The starting design is a 72-residue minibinder whose three helices lie against formylmethanofuran dehydrogenase from Methanomicrobiales, or possibly one domain of that enzyme. All structures and outcomes here are a model's predictions, untested by experiment.

Target: MSEKTVGPRVGSSYPSFETCVGFHGGACIGLATGYRAATAAMSALRVSRPHDEELVCIAKTDACGVDAIQVVTGCIAGKGNLAVHDCGKHFFSSISRMSARAVRFRVRPDASPEPTEMDGLRKKVRSGAATPDEQSRYRALVRAAMERVLTLPRGDVVEFRGVLAEPSRVARIYASIDCARCGEPVADAKTRIVEGFRVCIPCAEEICRERGNRNA

Starting binder: MFESLSPENRDLAIRILEKLYEIAVGDDDDELWQEFAEDFAEFMSRVDDPDDRRELWDAMKDVNYYAQRQQR

Here is the predicted structure of the unmutated complex.
Amino acid sequence: MSEKTVGPRVGSSYPSFETCVGFHGGACIGLATGYRAATAAMSALRVSRPHDEELVCIAKTDACGVDAIQVVTGCIAGKGNLAVHDCGKHFFSSISRMSARAVRFRVRPDASPEPTEMDGLRKKVRSGAATPDEQSRYRALVRAAMERVLTLPRGDVVEFRGVLAEPSRVARIYASIDCARCGEPVADAKTRIVEGFRVCIPCAEEICRERGNRNA
Amino acid sequence: MFESLSPENRDLAIRILEKLYEIAVGDDDDELWQEFAEDFAEFMSRVDDPDDRRELWDAMKDVNYYAQRQQR
Repeated sequence: MSEKTVGPRVGSSYPSFETCVGFHGGACIGLATGYRAATAAMSALRVSRPHDEELVCIAKTDACGVDAIQVVTGCIAGKGNLAVHDCGKHFFSSISRMSARAVRFRVRPDASPEPTEMDGLRKKVRSGAATPDEQSRYRALVRAAMERVLTLPRGDVVEFRGVLAEPSRVARIYASIDCARCGEPVADAKTRIVEGFRVCIPCAEEICRERGNRNA
Repeated sequence: MFESLSPENRDLAIRILEKLYEIAVGDDDDELWQEFAEDFAEFMSRVDDPDDRRELWDAMKDVNYYAQRQQR
């Protein structure tokens, strides 16, 4: 049911937001934003269902949105294909083995602005001091925020900072790169990696001659 | 590790793993990520052998496992 509240979609195989709620043990705004980010990433990776042998993920936060990432991508810390390292950055990366696609993305900081009264109500609810009316008001505010996040245009919730679409498309975008040794632009397909540096063919040949002379 | 790869492709695989580790445990940024993505794409364009690709992939998962254990 909730899958149908978002605009048209190509045969969704992604777990629902409700599945993420069941995994997480409750609903929260961060889970909703994480869900939107995860499904956006899967679309950009062209992966239609969770696939733990075809994806790796890195999360730079330990927020509850990471549970949605795990459910939607199939990248789970216990399987070793998800790394979670909270360093104060709210970024995620994911890589697809089969397509060689990769994404770097984040939840936009302004994806879910909180009403001014929400923080006060949250404190009262967590301390047990909230009246029944205050509890009901808090739940209504959280529900409204989650529903808003789940229906916003994708670009209002998720920002992509890097996309590797396909090897041939990346090669076209970076058709000329600078040789690490001589600095001259060279077609990407005409480079070599020597001692960890990408160099043009002439520079690679020079390095090989220098090694040969050194070994001789 | 990577014994089936040429020395050049082995060096590329190692750079991919080093950059992935830095992304996972360090202060990654757009430039580091872009360098990783370019190296990964280059490896996938140069290396067609499914066993060699699988070996890189398994190593990338190992990097994630190590990164996971780097709690602060």

Helix 1 of the binder rests on target Ile58, and just beyond it, Asp28 and Asp30 form salt bridges with target Arg104. Helix 2 places Trp33 against the target strand carrying Ala102 to Arg104, and Phe36 and Phe40 against target Ile95. On helix 3, Trp57 lies among target residues including Val56 and Ile95, while Asn64 and Gln68 hydrogen bond to the target backbone. Each step mutates the incumbent, the best binder so far.

## Step 1: R46K

Binder Arg46, on helix 2, has no lasting contact with the target. With lysine, the model finds binding about as likely, and the incumbent stays. The new side chain keeps the charge and also finds no partner.

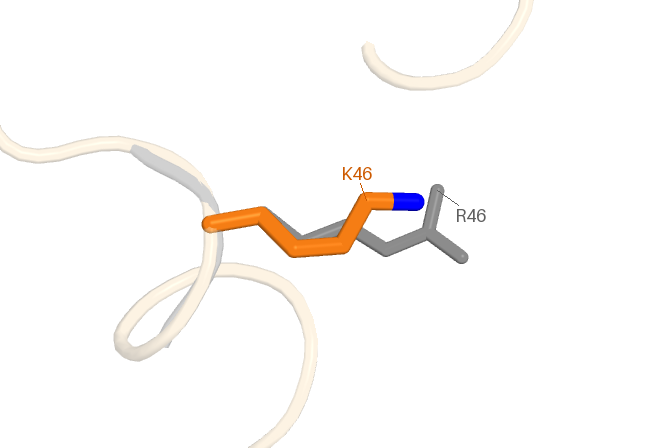
R46K, with the old binder overlaid on the new pose, the old side chain gray and the new orange; target residues, blue in close-ups, are too distant to appear. Here and below, any dashes link polar atoms that lie close in one sampled model; the discussion ignores those that don't recur across predictions.

## Step 2: R15Y/D28L

Binder Arg15, on helix 1, has no stable target partner, whereas loop residue Asp28 pairs with target Arg104 and hydrogen bonds through backbone to Lys89. The variant is far less likely to bind, by the model, and is dropped. No reliable pose emerges. Losing an acid beside basic target residues is a plausible cause, although neither mutation is tested alone.

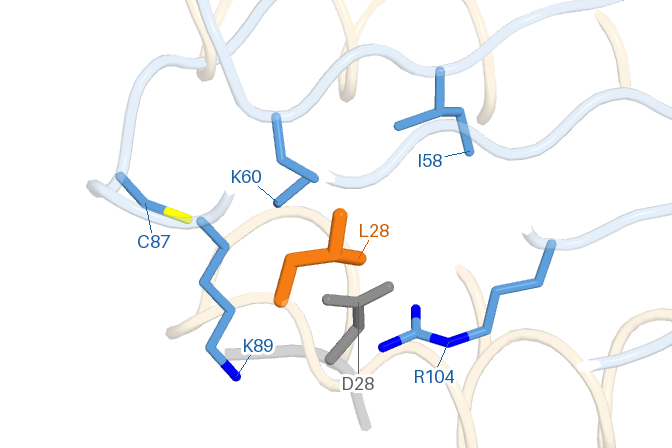
D28L, overlaid on the earlier pose near target Lys60, Lys89 and Arg104.

## Step 3: A24V

On helix 1, Ala24 touches target Ile58 and makes a backbone hydrogen bond to Lys60. The predicted chance of binding hardly moves, so alanine remains. Valine preserves both interactions, suggesting room for a little extra bulk but no reward for it.

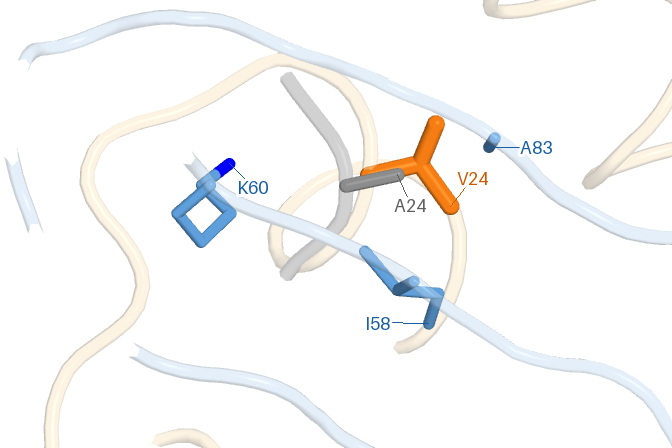
A24V beside target Ile58, Lys60 and Ala83.

## Step 4: L12M

Leu12, also on helix 1, makes no consistent target contact. By the model, this mutant is about as likely to bind as the incumbent, which stands. Methionine, similarly hydrophobic, stays out of the interface too.

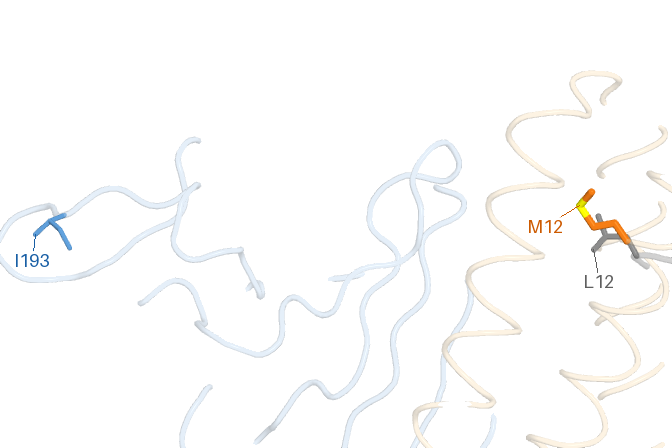
L12M with target Ile193.

## Step 5: R15L/W33K

Binder Arg15 lies outside the interface, but Trp33 hydrogen bonds to target Ser93 and covers Ala102, Val103, Arg104, Gly162 and Val163. Binding becomes much less likely in the model, and the pair is discarded. The variant cannot be placed with confidence. Lysine would put a positive charge on a largely nonpolar patch next to target Arg104, which makes W33K the likelier culprit, though it is not isolated.

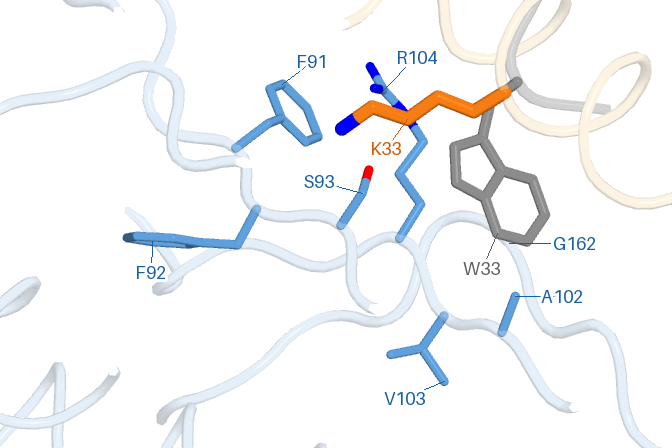
W33K, overlaid on the earlier pose among target residues including Ser93, Ala102 and Arg104.

## Step 6: E8K

Glu8, early in helix 1, has no regular partner on the target. Reversing its charge leaves the modelled likelihood of binding much the same, and the mutation is not kept. Lysine is equally unengaged, so charge here seems to matter little.

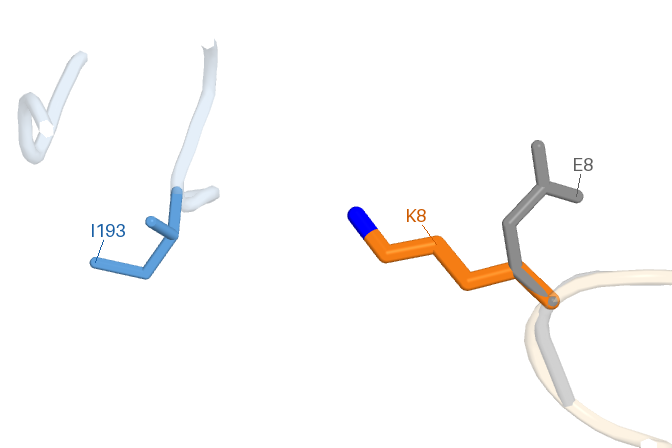
E8K with target Ile193, the old binder overlaid on the new pose.

## Step 7: D27Y

Binder loop residue Asp27 only grazes target Lys89. The model judges the mutant neither more nor less likely to bind, and the incumbent holds. Tyrosine leans on target Cys87, and hydrogen bonds appear elsewhere, to target Val84 and His85. Added contacts alone do not guarantee a better design.

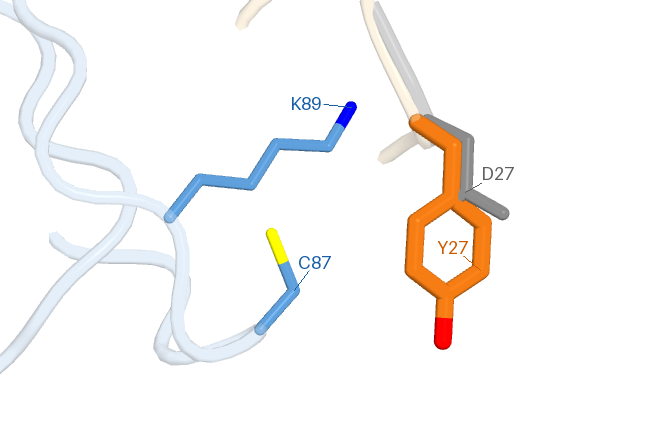
D27Y near target Cys87 and Lys89, the old binder overlaid on the new pose.

## Step 8: W33D

Binder Trp33, which spans target Ser93 and the strand around Val103, now changes alone. According to the model, the result is far less likely to bind, so tryptophan stays. No dependable pose is found. A short, charged aspartate probably cannot cover the surface that the ring did, and is costly to strip of water.

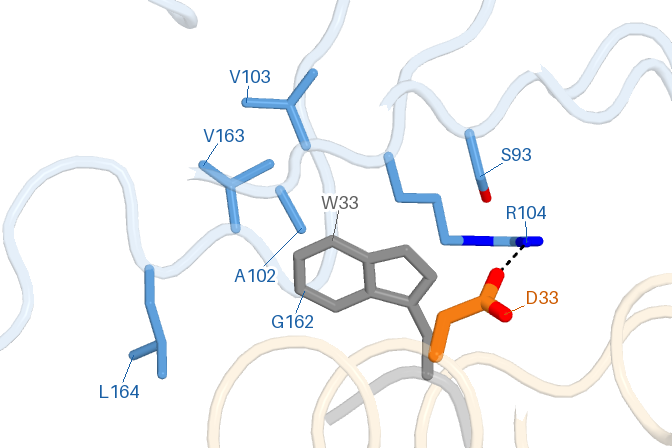
W33D with target residues including Ser93, Val103, Arg104 and Val163.

## Step 9: A24L/Q68D

Binder Ala24 sits against target Ile58, while Gln68 touches target Ala77 and hydrogen bonds to its backbone. Together the mutations make binding less likely, by the model, and are rejected. Leu24 reaches target His85 as well as Ile58, Asp68 merely brushes Val84 and His85, and the pose shifts, with binder Ile23 losing Ile58. Either leucine's bulk or aspartate's inability to donate a side-chain hydrogen bond could be responsible.

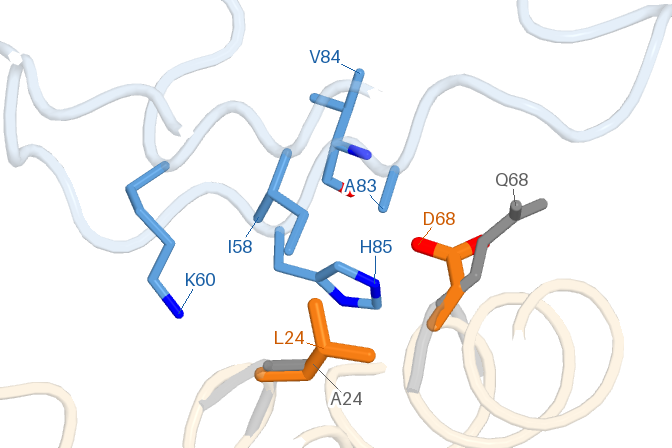
A24L/Q68D near target Ile58, Lys60, Val84 and His85, the old binder overlaid on the new pose.

## Step 10: Q71N

Gln71, at the end of helix 3, makes only glancing contact with target Val84 and His85. The model finds this mutant more likely to bind, and it becomes the incumbent. Asn71 settles against both residues and hydrogen bonds to the Val84 backbone; the shorter side chain apparently positions its amide better. Elsewhere, binder Asp28 gains a salt bridge with target Lys60, and Gly26 and Tyr65 gain backbone hydrogen bonds to target His85 and Gly80, respectively.

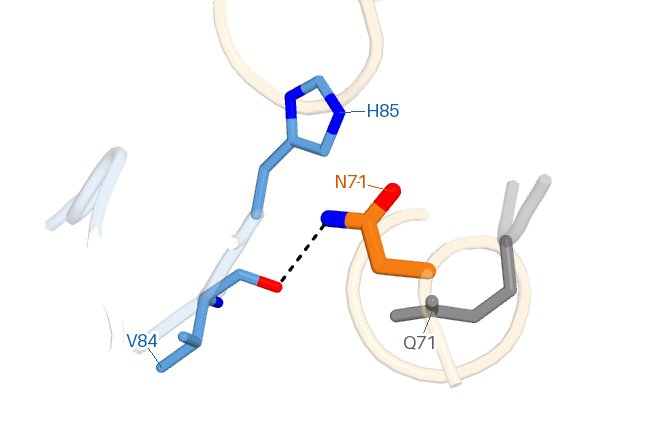
Q71N beside target Val84 and His85.

## Step 11: F40I/K61R

Binder Phe40 contacts target Ile95, Ala100 and Leu164, and Lys61, on helix 3, forms a salt bridge with target Glu53. The computed prospect of binding is about unchanged, and neither mutation is retained. Ile40 keeps only Leu164, while Arg61 lies against target Val56 without the salt bridge. The lost contacts may be dispensable, or the two mutations may offset each other.

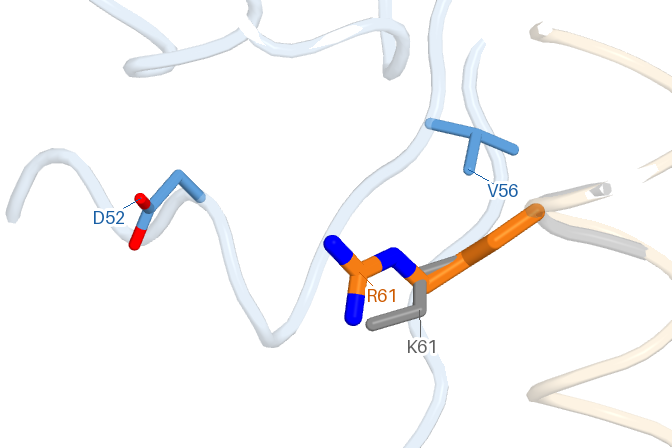
K61R near target Asp52 and Val56, the old binder overlaid on the new pose.

## Step 12: E8D

In this incumbent, Glu8 just skims target Ile193. Binding is about equally likely with aspartate, by the model, so glutamate remains. The shorter acid has no persistent contact, which suggests that the touch contributes little.

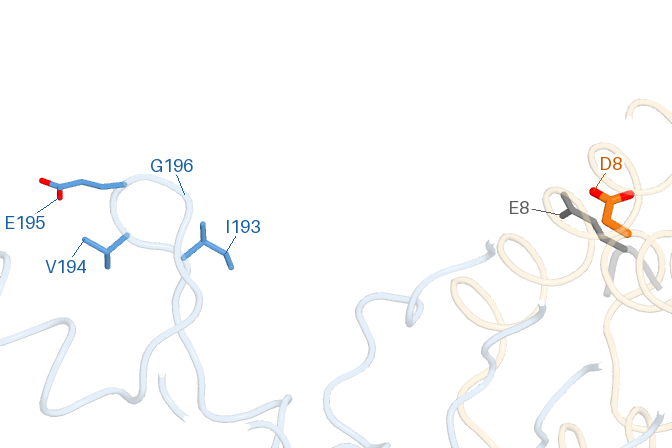
E8D with target Ile193 to Gly196.

## Step 13: V25L/M60V

Val25, on helix 1, lightly touches target Lys60 and His85, as Met60, on helix 3, does target Ile95. This pair lowers the predicted likelihood of binding and is set aside. Leu25 makes a backbone hydrogen bond to target His85 and Val60 meets target Val56, but binder Ile23 leaves Ile58, and the bonds that Gly26 and Tyr65 gained in step 10 disappear. Those losses may outweigh the gains, though neither mutation can be singled out.

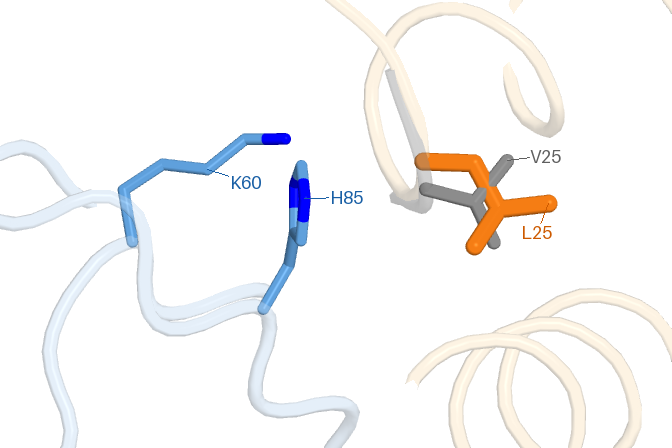
V25L beside target Lys60 and His85.

## Step 14: A41Q

Ala41, on helix 2, nestles against target Leu164 and Val170. With glutamine the design is less likely to bind, by the model, and alanine is kept. Gln41 hydrogen bonds to the backbone of target Ala100 and Ala165, yet binder Asp28 loses its bridge to Lys60, Phe40 loses Leu164, and Tyr65 loses its bond to Gly80. Accommodating the longer side chain probably disturbs the fit elsewhere.

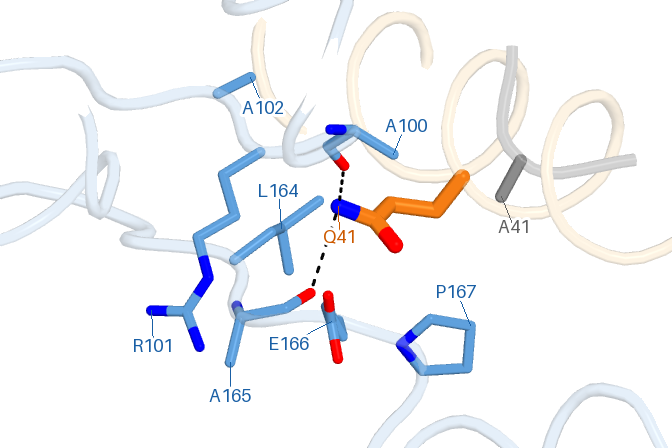
A41Q among target residues including Ala100, Leu164 and Ala165.

## Step 15: E8K

The charge reversal returns, now with binder Asn71 present and Glu8 faintly touching target Ile193. The model sees no real change in how likely binding is, and the incumbent continues. As in step 6, lysine finds no steady partner.

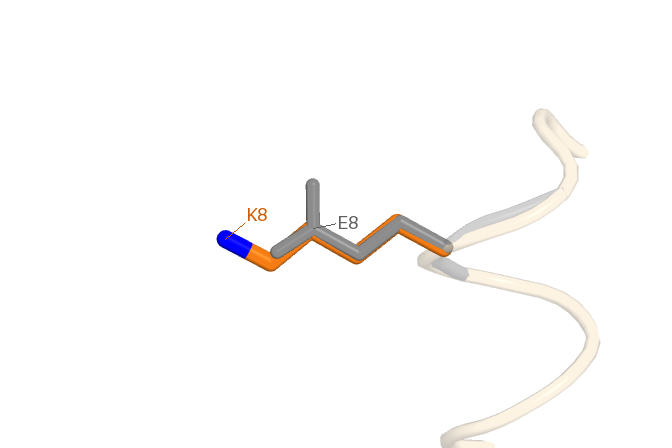
E8K, the old binder overlaid on the new pose, with no target residue near enough to draw.

## Step 16: K61L/Q68H

Binder Lys61 pairs with target Glu53, while Gln68 now touches target Ala83 and hydrogen bonds to the Val84 backbone. By the model, the double mutant is more likely to bind, and both mutations are carried forward. Leu61 trades the salt bridge for contact with target Val56 and Asn81. His68 keeps the hydrogen bond and lays its ring against target Ala77, Ala83 and Val84. Closer packing along helix 3 is a reasonable explanation, with the credit belonging to the pair.

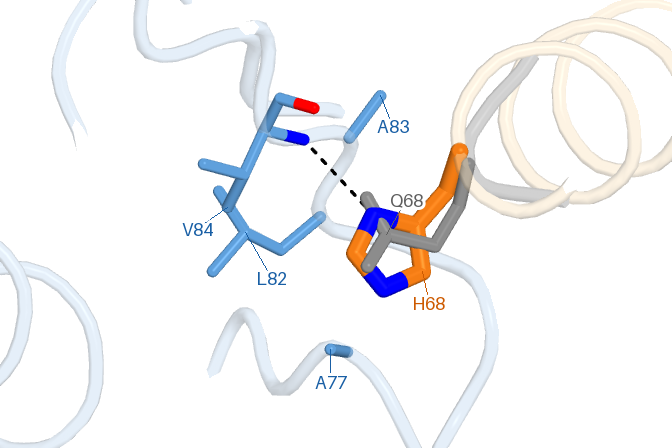
Q68H beside target Ala77, Leu82, Ala83 and Val84.

## Step 17: W33F

Binder Trp33 still hydrogen bonds to target Ser93 and covers Ala102 to Arg104, Gly162 and Val163. Phenylalanine makes binding more likely in the model, giving a new incumbent. Phe33 gives up the hydrogen bond but fits against Ser93 and Ala102 to Arg104. Binder Gln34 now bonds to the target Val163 backbone, and Asp28 gains a salt bridge and a backbone hydrogen bond with target Lys89. Given the lysine and aspartate results, the site seems to need a hydrophobic ring, and a smaller one may let its neighbours sit better.

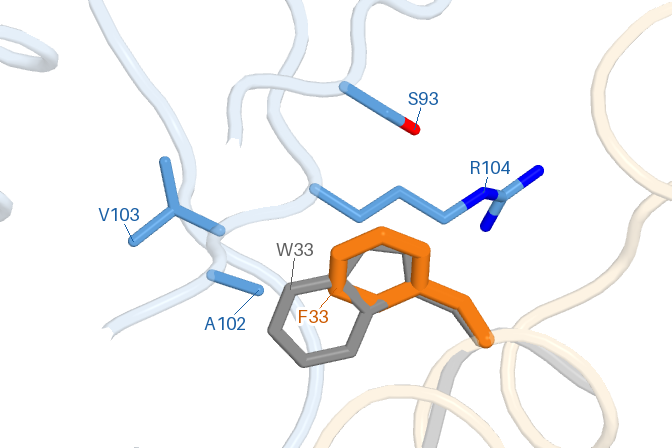
W33F against target Ser93 and Ala102 to Arg104, the old binder overlaid on the new pose.

## Step 18: A37T/A41L

On helix 2, Ala37 scarcely reaches target Ala102 and Ala165, while Ala41 now lies against the target loop from Ala165 to Pro167. The model rates the variant less likely to bind, and both alanines stay. Thr37 contacts target Ala102 and Leu164, but Leu41 touches only Leu164. Binder Gln34 loses its bond to Val163, and Met44 and Ser45 part from target Ala100 and Pro167. As in step 14, extra bulk may unseat this helix, although the two mutations are not separated.

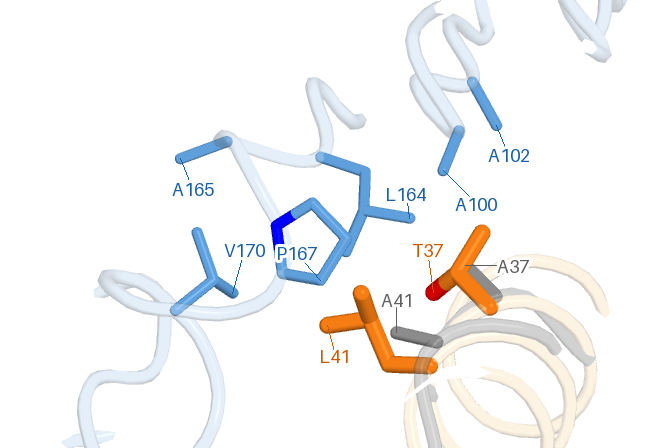
A37T/A41L near target Ala102, Leu164, Ala165 and Pro167, the old binder overlaid on the new pose.

## The resulting design

The best design carries W33F/K61L/Q68H/Q71N. By the model, it is far more likely to bind than the starting design, and its interface is predicted with confidence.

Final binder: MFESLSPENRDLAIRILEKLYEIAVGDDDDELFQEFAEDFAEFMSRVDDPDDRRELWDAMLDVNYYAHRQNR

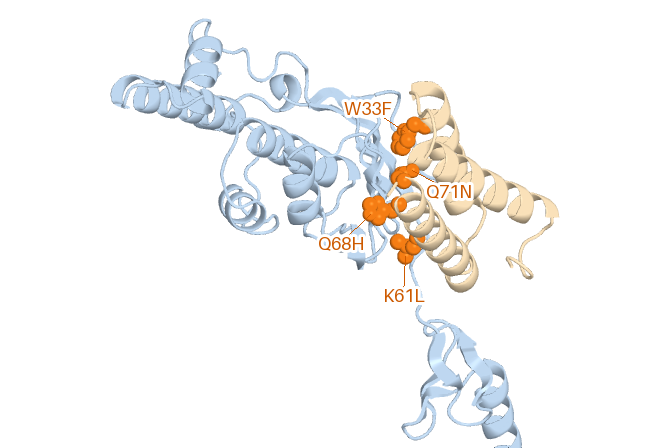
The final complex, with the target pale blue, the binder pale orange and the mutated side chains as orange spheres.

## What this target wants

The predictions favor a hydrophobic centre. Binder position 33 does best with an aromatic ring, phenylalanine ahead of tryptophan, over target Ala102 to Arg104. Binder Phe36, Phe40 and Trp57 surround target Ile95, and Ile23 and Ala24 cover target Ile58, although positions 23, 36 and 57 are never varied. Beside this centre, the binder's acidic Asp28 and Asp30 complement the basic patch of target Lys89, Arg104 and Arg161.

Along helix 3, the model prefers leucine at 61, against target Val56, together with histidine at 68 and asparagine at 71, both of which combine close packing with a hydrogen bond to the target Val84 backbone.

The predictions argue against a charge at binder position 33, against enlarging Ala41 and, less certainly, against removing the acid at 28. The mutations tried at the outlying binder positions 8, 12 and 46 make little predicted difference.